Nanobody mutations at the surface of a zinc-finger domain

A tryptophan on a helix of the target offers a broad, flat, greasy face, and several binder residues gather around it. The target is a transcription factor zinc-finger domain-containing protein from Halodesulfovibrio spirochaetisodalis, and the binder is a nanobody, a single antibody domain that grips mainly with three loops, CDR1 to CDR3.

Target sequence: MVKYIEIEKSGQIYCSDCEQGWIKKFFLKKIKKDIFVCDECESLWFSLKGIILEQSDFFTGYLKRKGYITTEGFDDWDSILEDGDYVNFDEIKDFVEKHKIKVVVLE
Starting nanobody sequence: QVQLQESGGGLVQAGGSLRLSCAASGNTRGIQLPGWYRQAPGKEREFVAAINGQKVTDYADSVKGRFTISRDNAKNTVYLQMNSLKPEDTAVYYCASFPGDYWGQGTQVTVSS

Predicted starting complex, target first:
């Protein structure tokens, strides 16, 4: 579990692993579920609460282990992923408040 | 929309070196999985090298130990250092970025014996 979270004024959530990227939601079509990925270091979580509670996986490592992508560069990314929006703090606000997790707003 | 532009191709003698650059412009915020690919005359396009956001590299067996991929995030640029070039390396080299299937126009590399 992280000790605190850092957010942008507009609500984007900074990755706790690299502290540079924002967490973006994708729909992983192969499993029909949302996944959450840092747009800089590619840390991967499988649930919104997991961003706070769980150790990250690695986006391309996970996709390769599952056989969803290869290294040949001709993967059909539209069949694998659908882009979503950046996660906003409002989506986890109640969970953060209930567990009294410190929030730092970066300028 | 990401635009990719390769540069650094040319004619070189076998055993020589070249460094290719791939500059990215446009809306570059987001996940980018850049890589290098090549296509020789009469052959299918093949993977050469890739680098990801955690700077883990992957190479085709045919180029391991001779080619090095790197990136400079401040310049939004990916490089391919090609050493010990062989005539078999002659091809049009493309950079690409995924997801989104962005491709550059290609740069010709010709290795003479």
């Amino acid at each position: 579990m992280v000790k605190y979270i850092e957010i942008e004024k507009s609500g984007q959530i900074y990755c706790s692993d690299c502290e540079q990227g924002w967490i973006k939601k994708f729909f992983l079509k192969k499993i029909k579920k949302d996944i959450f990925v840092c747009d800089e270091c590619e840390s991967l979580w499988f649930s919104l609460k997991g961003i706070i509670l769980e150790q990250s996986d690695f986006f391309t490592g996970y996709l390769k282990r599952k056989g969803y992508i290869t290294t040949e560069g001709f993967d059909d990314w539209d069949s694998i992923l659908e882009d979503g929006d950046y996660v906003n703090f409002d989506e986890i606000k109640d969970f953060v408040e209930k567990h009294k997790i410190k929030v730092v707003v970066l300028e | 929309q990401v635009q990719l532009q390769e540069s650094g191709g040319g004619l070189v003698q076998a055993g020589g070196s070249l460094r290719l650059s791939c500059a990215a412009s446009g809306n570059t915020r987001g996940i980018q999985l850049p890589g290098w690919y090549r296509q020789a005359p009469g052959k299918e396009r093949e993977f050469v090298a890739a680098i990801n956001g955690q700077k883990v590299t992957d190479y085709a067996d045919s180029v391991k130990g001779r080619f090095t991929i790197s990136r400079d995030n401040a310049k939004n640029t990916v490089y391919l250092q090609m050493n010990s070039l062989k005539p078999e390396d002659t091809a049009v080299y493309y950079c690409a970025s995924f997801p989104g299937d962005y491709w550059g126009q290609g740069t010709q590399v010709t290795v003479s014996s």

That tryptophan is the target's W77. Binder residues L33, F98 and P99 rest against it, while I31 sits in a greasy patch formed partly by the target's F26 and F59. Around these lie charged target residues: D39 pairs with the binder's R29, and K64 with the binder's D58. Binder numbers simply count along the chain shown. No laboratory test stands behind any of this; the structures and the effects on binding are all computed. Each design below is compared with the current lead, which at first is the starting nanobody.

What consequence does F98I have for the binding of the nanobody to the target? F98, in CDR3, lies against the target's G73 and W77. Predicted binding becomes weaker, and the lead stays as it was. The model cannot place I98 reliably, so its contacts are unknown. Isoleucine is greasy but has no aromatic ring, which probably suits a tryptophan neighbor less well.

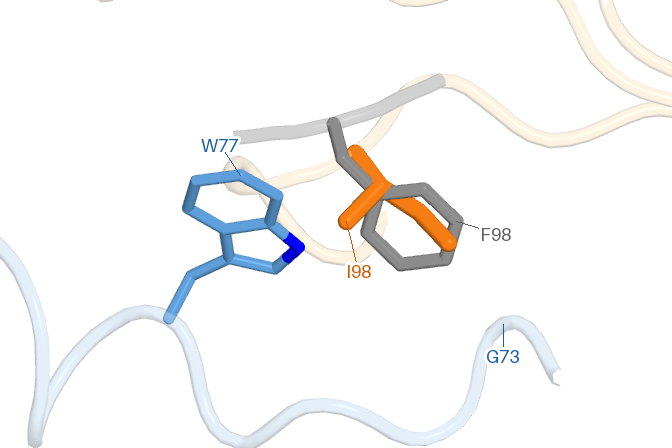
Close-up of F98I laid onto the earlier design's pose, with the old side chain gray, the new one orange and the target's G73 and W77 blue. In every panel, a dashed line is a polar contact in that particular model; only those that persist from model to model count as bonds in the text.

How does G53H look for binding? G53, in CDR2, has no side chain, and its backbone hydrogen-bonds to the target's E42. Poor: binding is predicted to deteriorate, and the lead is kept. No trustworthy position emerges for H53. The likely trouble is bulk, since histidine puts a sizeable ring where there was none.

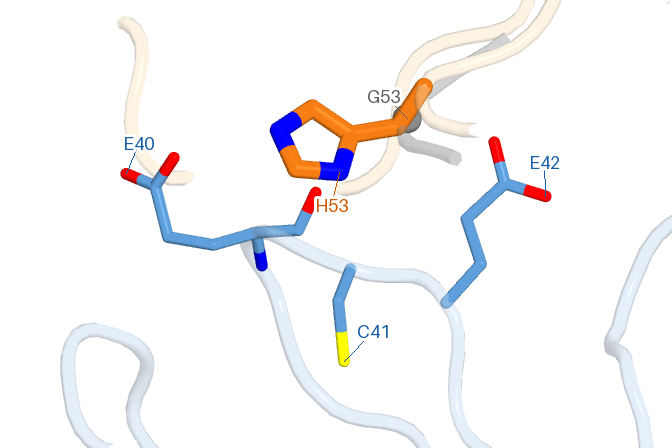
Close-up of G53H beside the target's E40, C41 and E42.

Gain, loss or no change from I31K and G53R together? In CDR1, I31 nestles against the target's F26, V37, D39 and F59; in CDR2, G53 makes its backbone bond to the target's E42. A predicted loss, so neither mutation is carried forward. Both new side chains are left without a dependable placement. A charged lysine probably sits badly among greasy target residues, but this design cannot divide the blame between the two mutations.

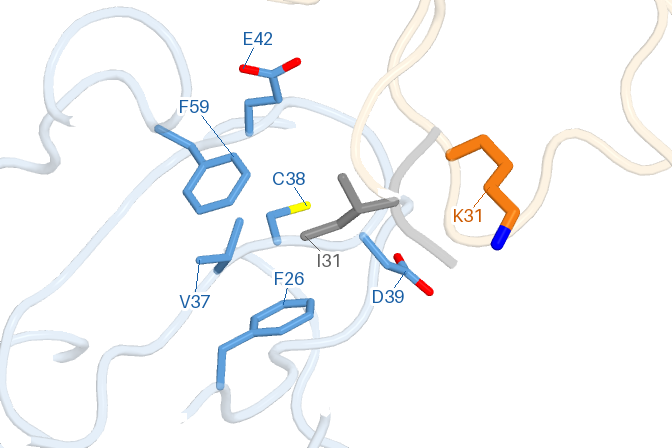
Close-up of I31K near the target's F26, V37, C38, D39, E42 and F59.

What consequence does P99L have for binding? P99, in CDR3, rests on the target's W77. Binding is predicted to become weaker, and the lead is unchanged. The position of L99 remains uncertain. Leucine is greasy too, so the loss may reflect proline's rigidity, which helps fix the shape of a loop.

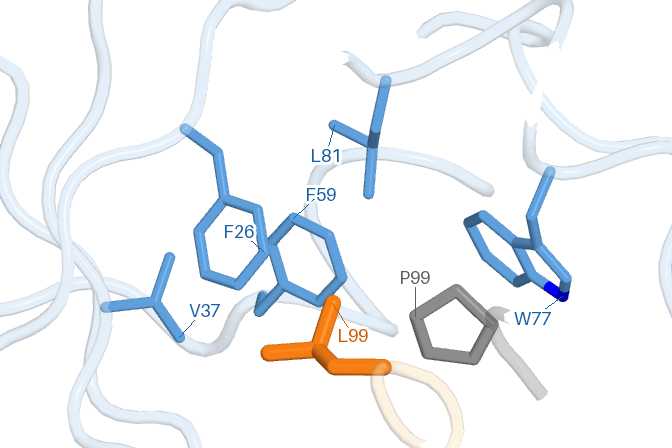
Close-up of P99L near the target's F26, V37, F59, W77 and L81.

How does F98Y look for binding? It keeps the aromatic ring that F98 lays against the target's G73 and W77, and adds a hydroxyl group. Poor, with weaker binding expected; F98 stays. The model commits to no position for Y98. Since the ring is retained, the extra polar group is the likelier problem.

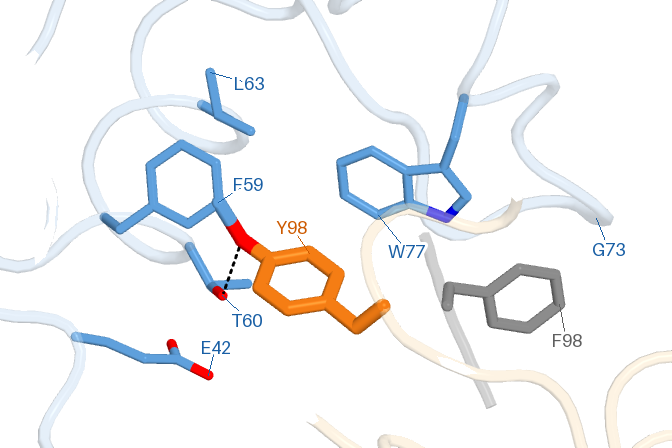
Close-up of F98Y near the target's E42, F59, T60, L63, G73 and W77.

Gain, loss or no change from G30S combined with F98I? G30, in CDR1, only grazes the target's D39 and Y86, while F98 sits against the target's G73 and W77. A loss, by prediction, and the lead stands. Neither S30 nor I98 can be located with confidence. F98I alone was also predicted to weaken binding, so it may account for this result; what G30S adds is unknown.

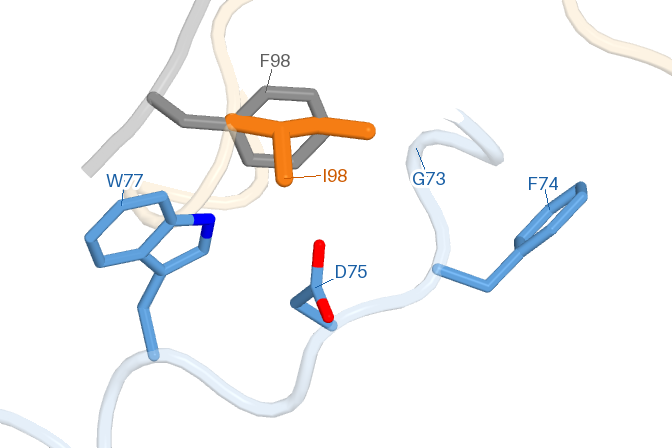
Close-up of F98I, from the design that also carries G30S, laid onto the earlier design's pose near the target's G73, F74, D75 and W77.

What consequence does R29N have for binding? R29, in CDR1, lies along the target's W22 and forms a salt bridge with the target's D39. The model expects weaker binding, and R29 is retained. Where N29 settles is unclear. Asparagine is shorter and carries no charge, so it cannot replace the salt bridge, which is the probable reason.

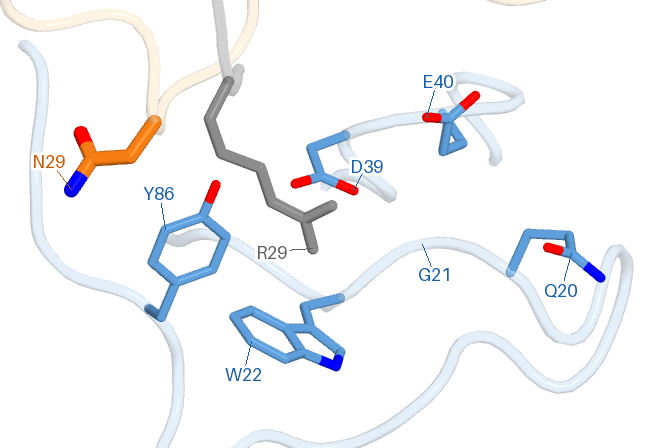
Close-up of R29N near the target's Q20, G21, W22, D39, E40 and Y86.

How do F98L and D101Y look together? Both are in CDR3: F98 touches the target's G73 and W77, and D101 comes only marginally near the target's D75. Poor; binding is predicted to weaken, and the lead does not move. The model is unsure of both new side chains. Leucine, like isoleucine, lacks the aromatic ring, but the share due to D101Y cannot be separated.

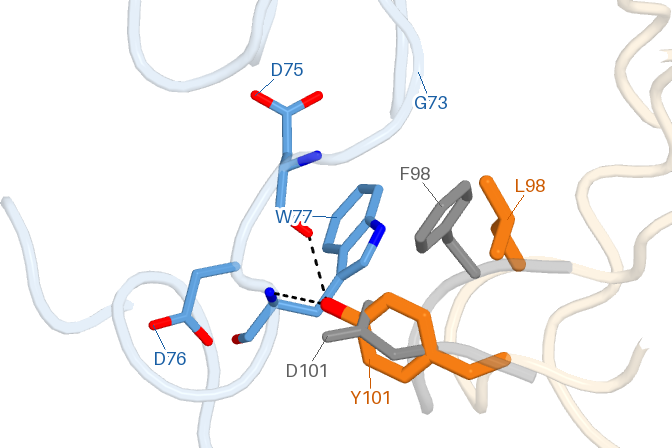
Close-up of F98L and D101Y near the target's G73, D75, D76 and W77.

Gain, loss or no change from L33T? L33, in CDR1, presses against the target's T60 and W77. A predicted loss, leaving the lead in place. T33 has no clear position. Threonine is smaller and more polar than leucine, so it probably offers the tryptophan less greasy surface.

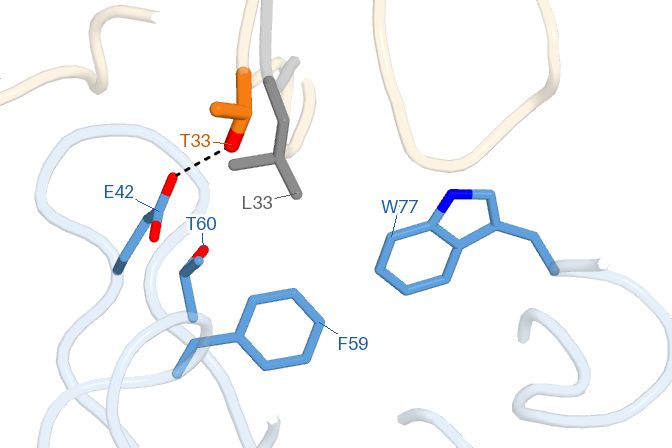
Close-up of L33T near the target's E42, F59, T60 and W77.

What consequence does I31R have for binding? I31 still sits against the target's F26, V37, D39 and F59. Predicted binding becomes weaker, and I31 remains. R31 is not placed with any certainty. The target's D39 might seem to invite a positive charge, but the cost of putting arginine among greasy neighbors probably outweighs that.

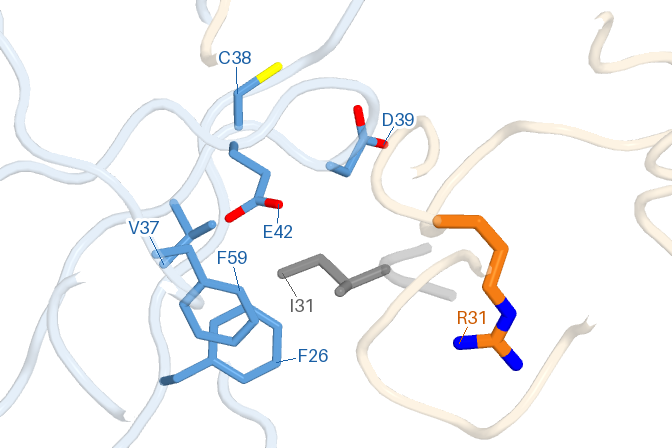
Close-up of I31R near the target's F26, V37, C38, D39, E42 and F59.

How does G100K look for binding? G100, in CDR3, has no lasting contact with the target. Promising: binding is predicted to improve, and this design becomes the current lead. K100 forms a salt bridge with the target's D83, and opposite charges offer a natural reason for the gain. Elsewhere, the binder's R29 now also touches the target's Y86, and the binder's P99 reaches the target's L81.

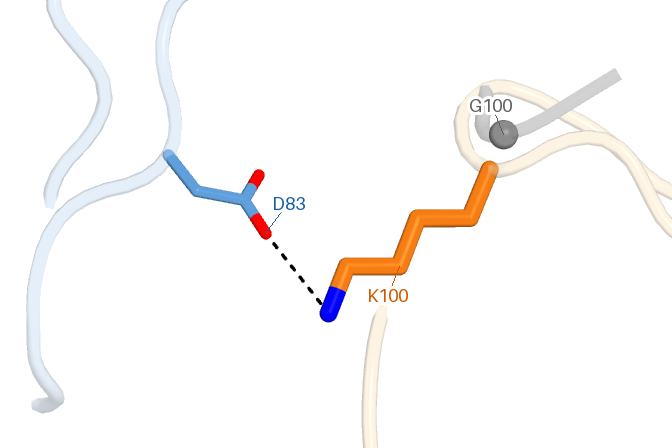
Close-up of G100K beside the target's D83.

Gain, loss or no change from G53A and Q54R together? In CDR2, G53 bonds through its backbone to the target's E42, while the side chain of Q54 hydrogen-bonds to the backbone of the target's C41 and rests on C41 and F58. A predicted gain, and both mutations join the lead. A53 keeps the backbone bond and touches the target's C41 and E42. R54 keeps its bond to C41 and its contact with F58, and adds a hydrogen bond to the target's S43. That extra polar contact may help, though the two mutations were not tested apart.

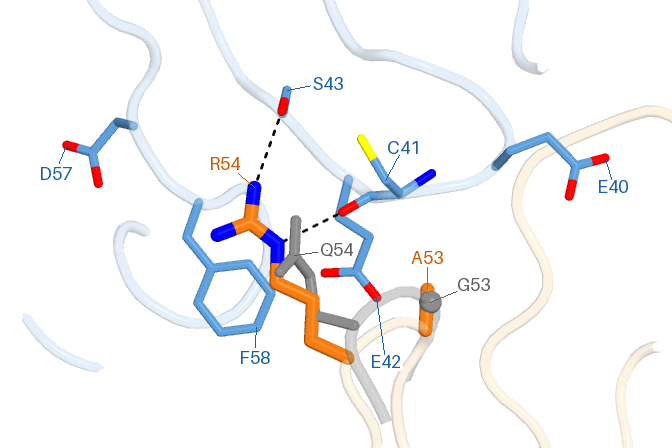
Close-up of G53A and Q54R near the target's E40, C41, E42, S43, D57 and F58.

What consequence does P99L have in this newer lead? P99 now rests on both W77 and L81 of the target. Predicted binding becomes much weaker, and the proline stays. Again L99 has no reliable position. As before, leucine's greasiness does not make up for the change, which fits a need for proline's stiffness.

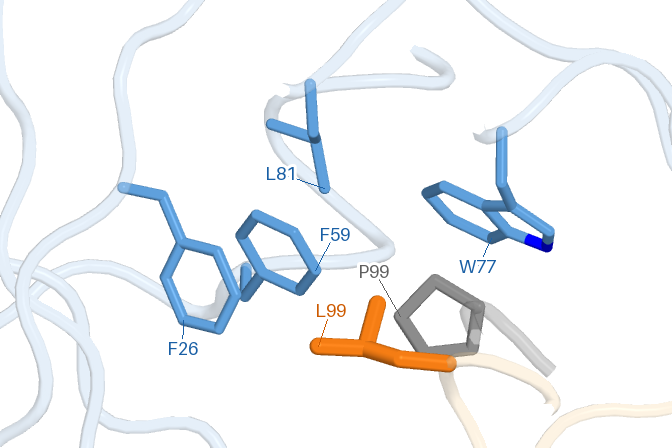
Close-up of P99L in the newer lead, near the target's F26, F59, W77 and L81.

How does I31L look for binding? I31 touches the target's F26, V37, D39 and F59, and leucine is an equally greasy side chain with a different branching. Promising, with improved binding predicted; L31 enters the lead. It keeps F26, D39 and F59 but gives up V37, while the binder's F98 gains contact with the target's D75. These contacts do not clearly explain the gain; a better fit of shape is possible.

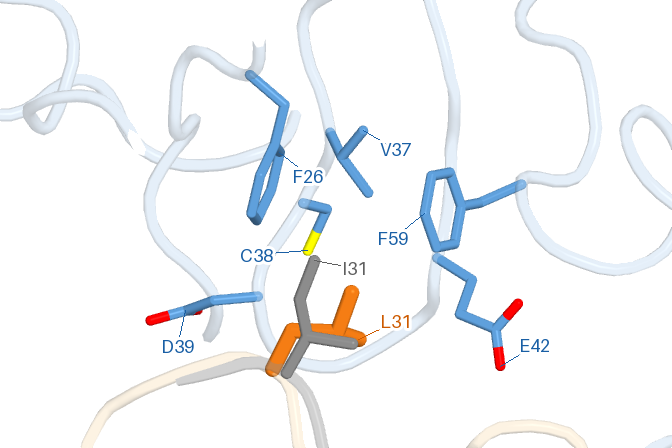
Close-up of I31L near the target's F26, V37, C38, D39, E42 and F59.

Gain, loss or no change from Q32G? Q32, in CDR1, makes no steady contact with the target. A large predicted loss, so Q32 stays. G32 cannot be placed confidently, and contacts offer no explanation. Glycine is unusually flexible, so it may loosen the loop that carries its neighbors.

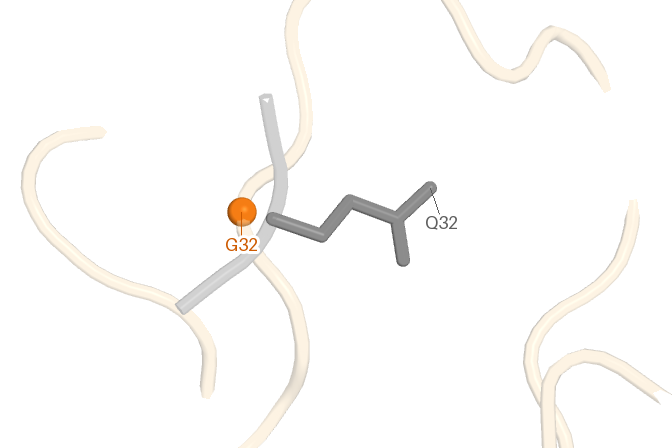
Close-up of Q32G laid onto the earlier design's pose, with no target residue near enough to be drawn.

What consequence does F98Y have in this lead? F98 now lies against D75 and W77 of the target. Binding is predicted to become much weaker, and F98 is kept. Y98 holds both contacts and adds the target's F74, yet the binder's V56 loses its contact with the target's E72, and the binder's D58 moves away from that same like-charged residue. These shifts do not account for so large a drop; the added hydroxyl remains a suspect.

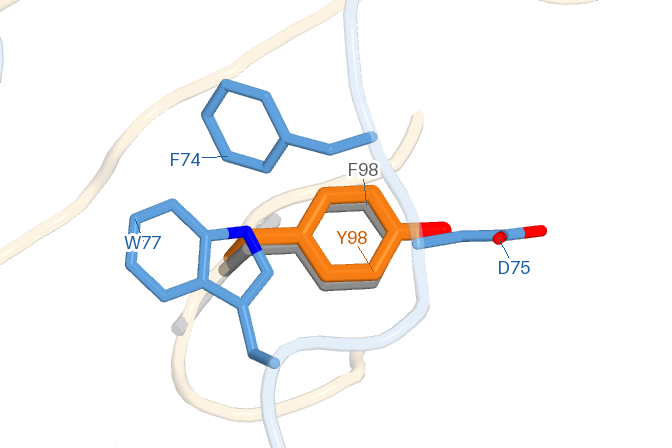
Close-up of F98Y in the newer lead, near the target's F74, D75 and W77.

The best design is therefore the lead that carries G100K, G53A, Q54R and I31L, with predicted binding far stronger than at the start.

Final nanobody sequence: QVQLQESGGGLVQAGGSLRLSCAASGNTRGLQLPGWYRQAPGKEREFVAAINARKVTDYADSVKGRFTISRDNAKNTVYLQMNSLKPEDTAVYYCASFPKDYWGQGTQVTVSS

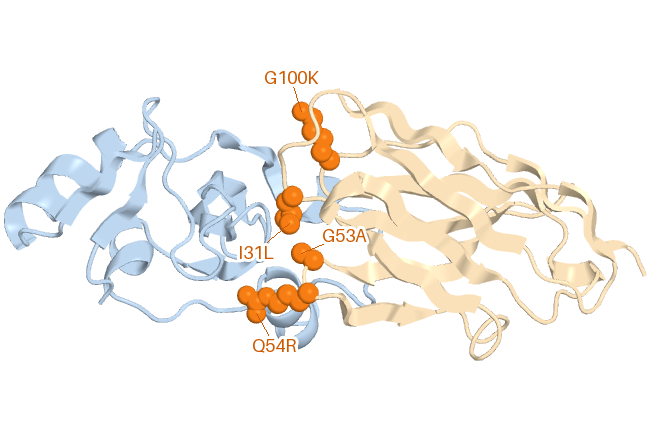
The whole final complex, with the target pale blue, the binder pale orange and the side chains that differ from the start shown as orange spheres.

What does this target want from a binder? Around its W77, the predictions favor phenylalanine at 98, proline at 99 and leucine at 33; every replacement tried at these positions scored as a loss, though some at 98 came with a second mutation. Position 31 calls for a greasy side chain, with leucine preferred to isoleucine and lysine or arginine best avoided, although lysine was tried only alongside G53R. Positive charge is favored where an acidic target residue can meet it: R29 with D39, and K100 with D83. At 53, small looks best: histidine was predicted to hurt, and alanine was accepted, but only together with R54, which reaches the target's C41, S43 and F58. Q32 is worth leaving alone even though it makes no steady contact. The binder's N52 and D58, which meet the target's T60 and K64, were never varied, so their importance is only suggested by their contacts.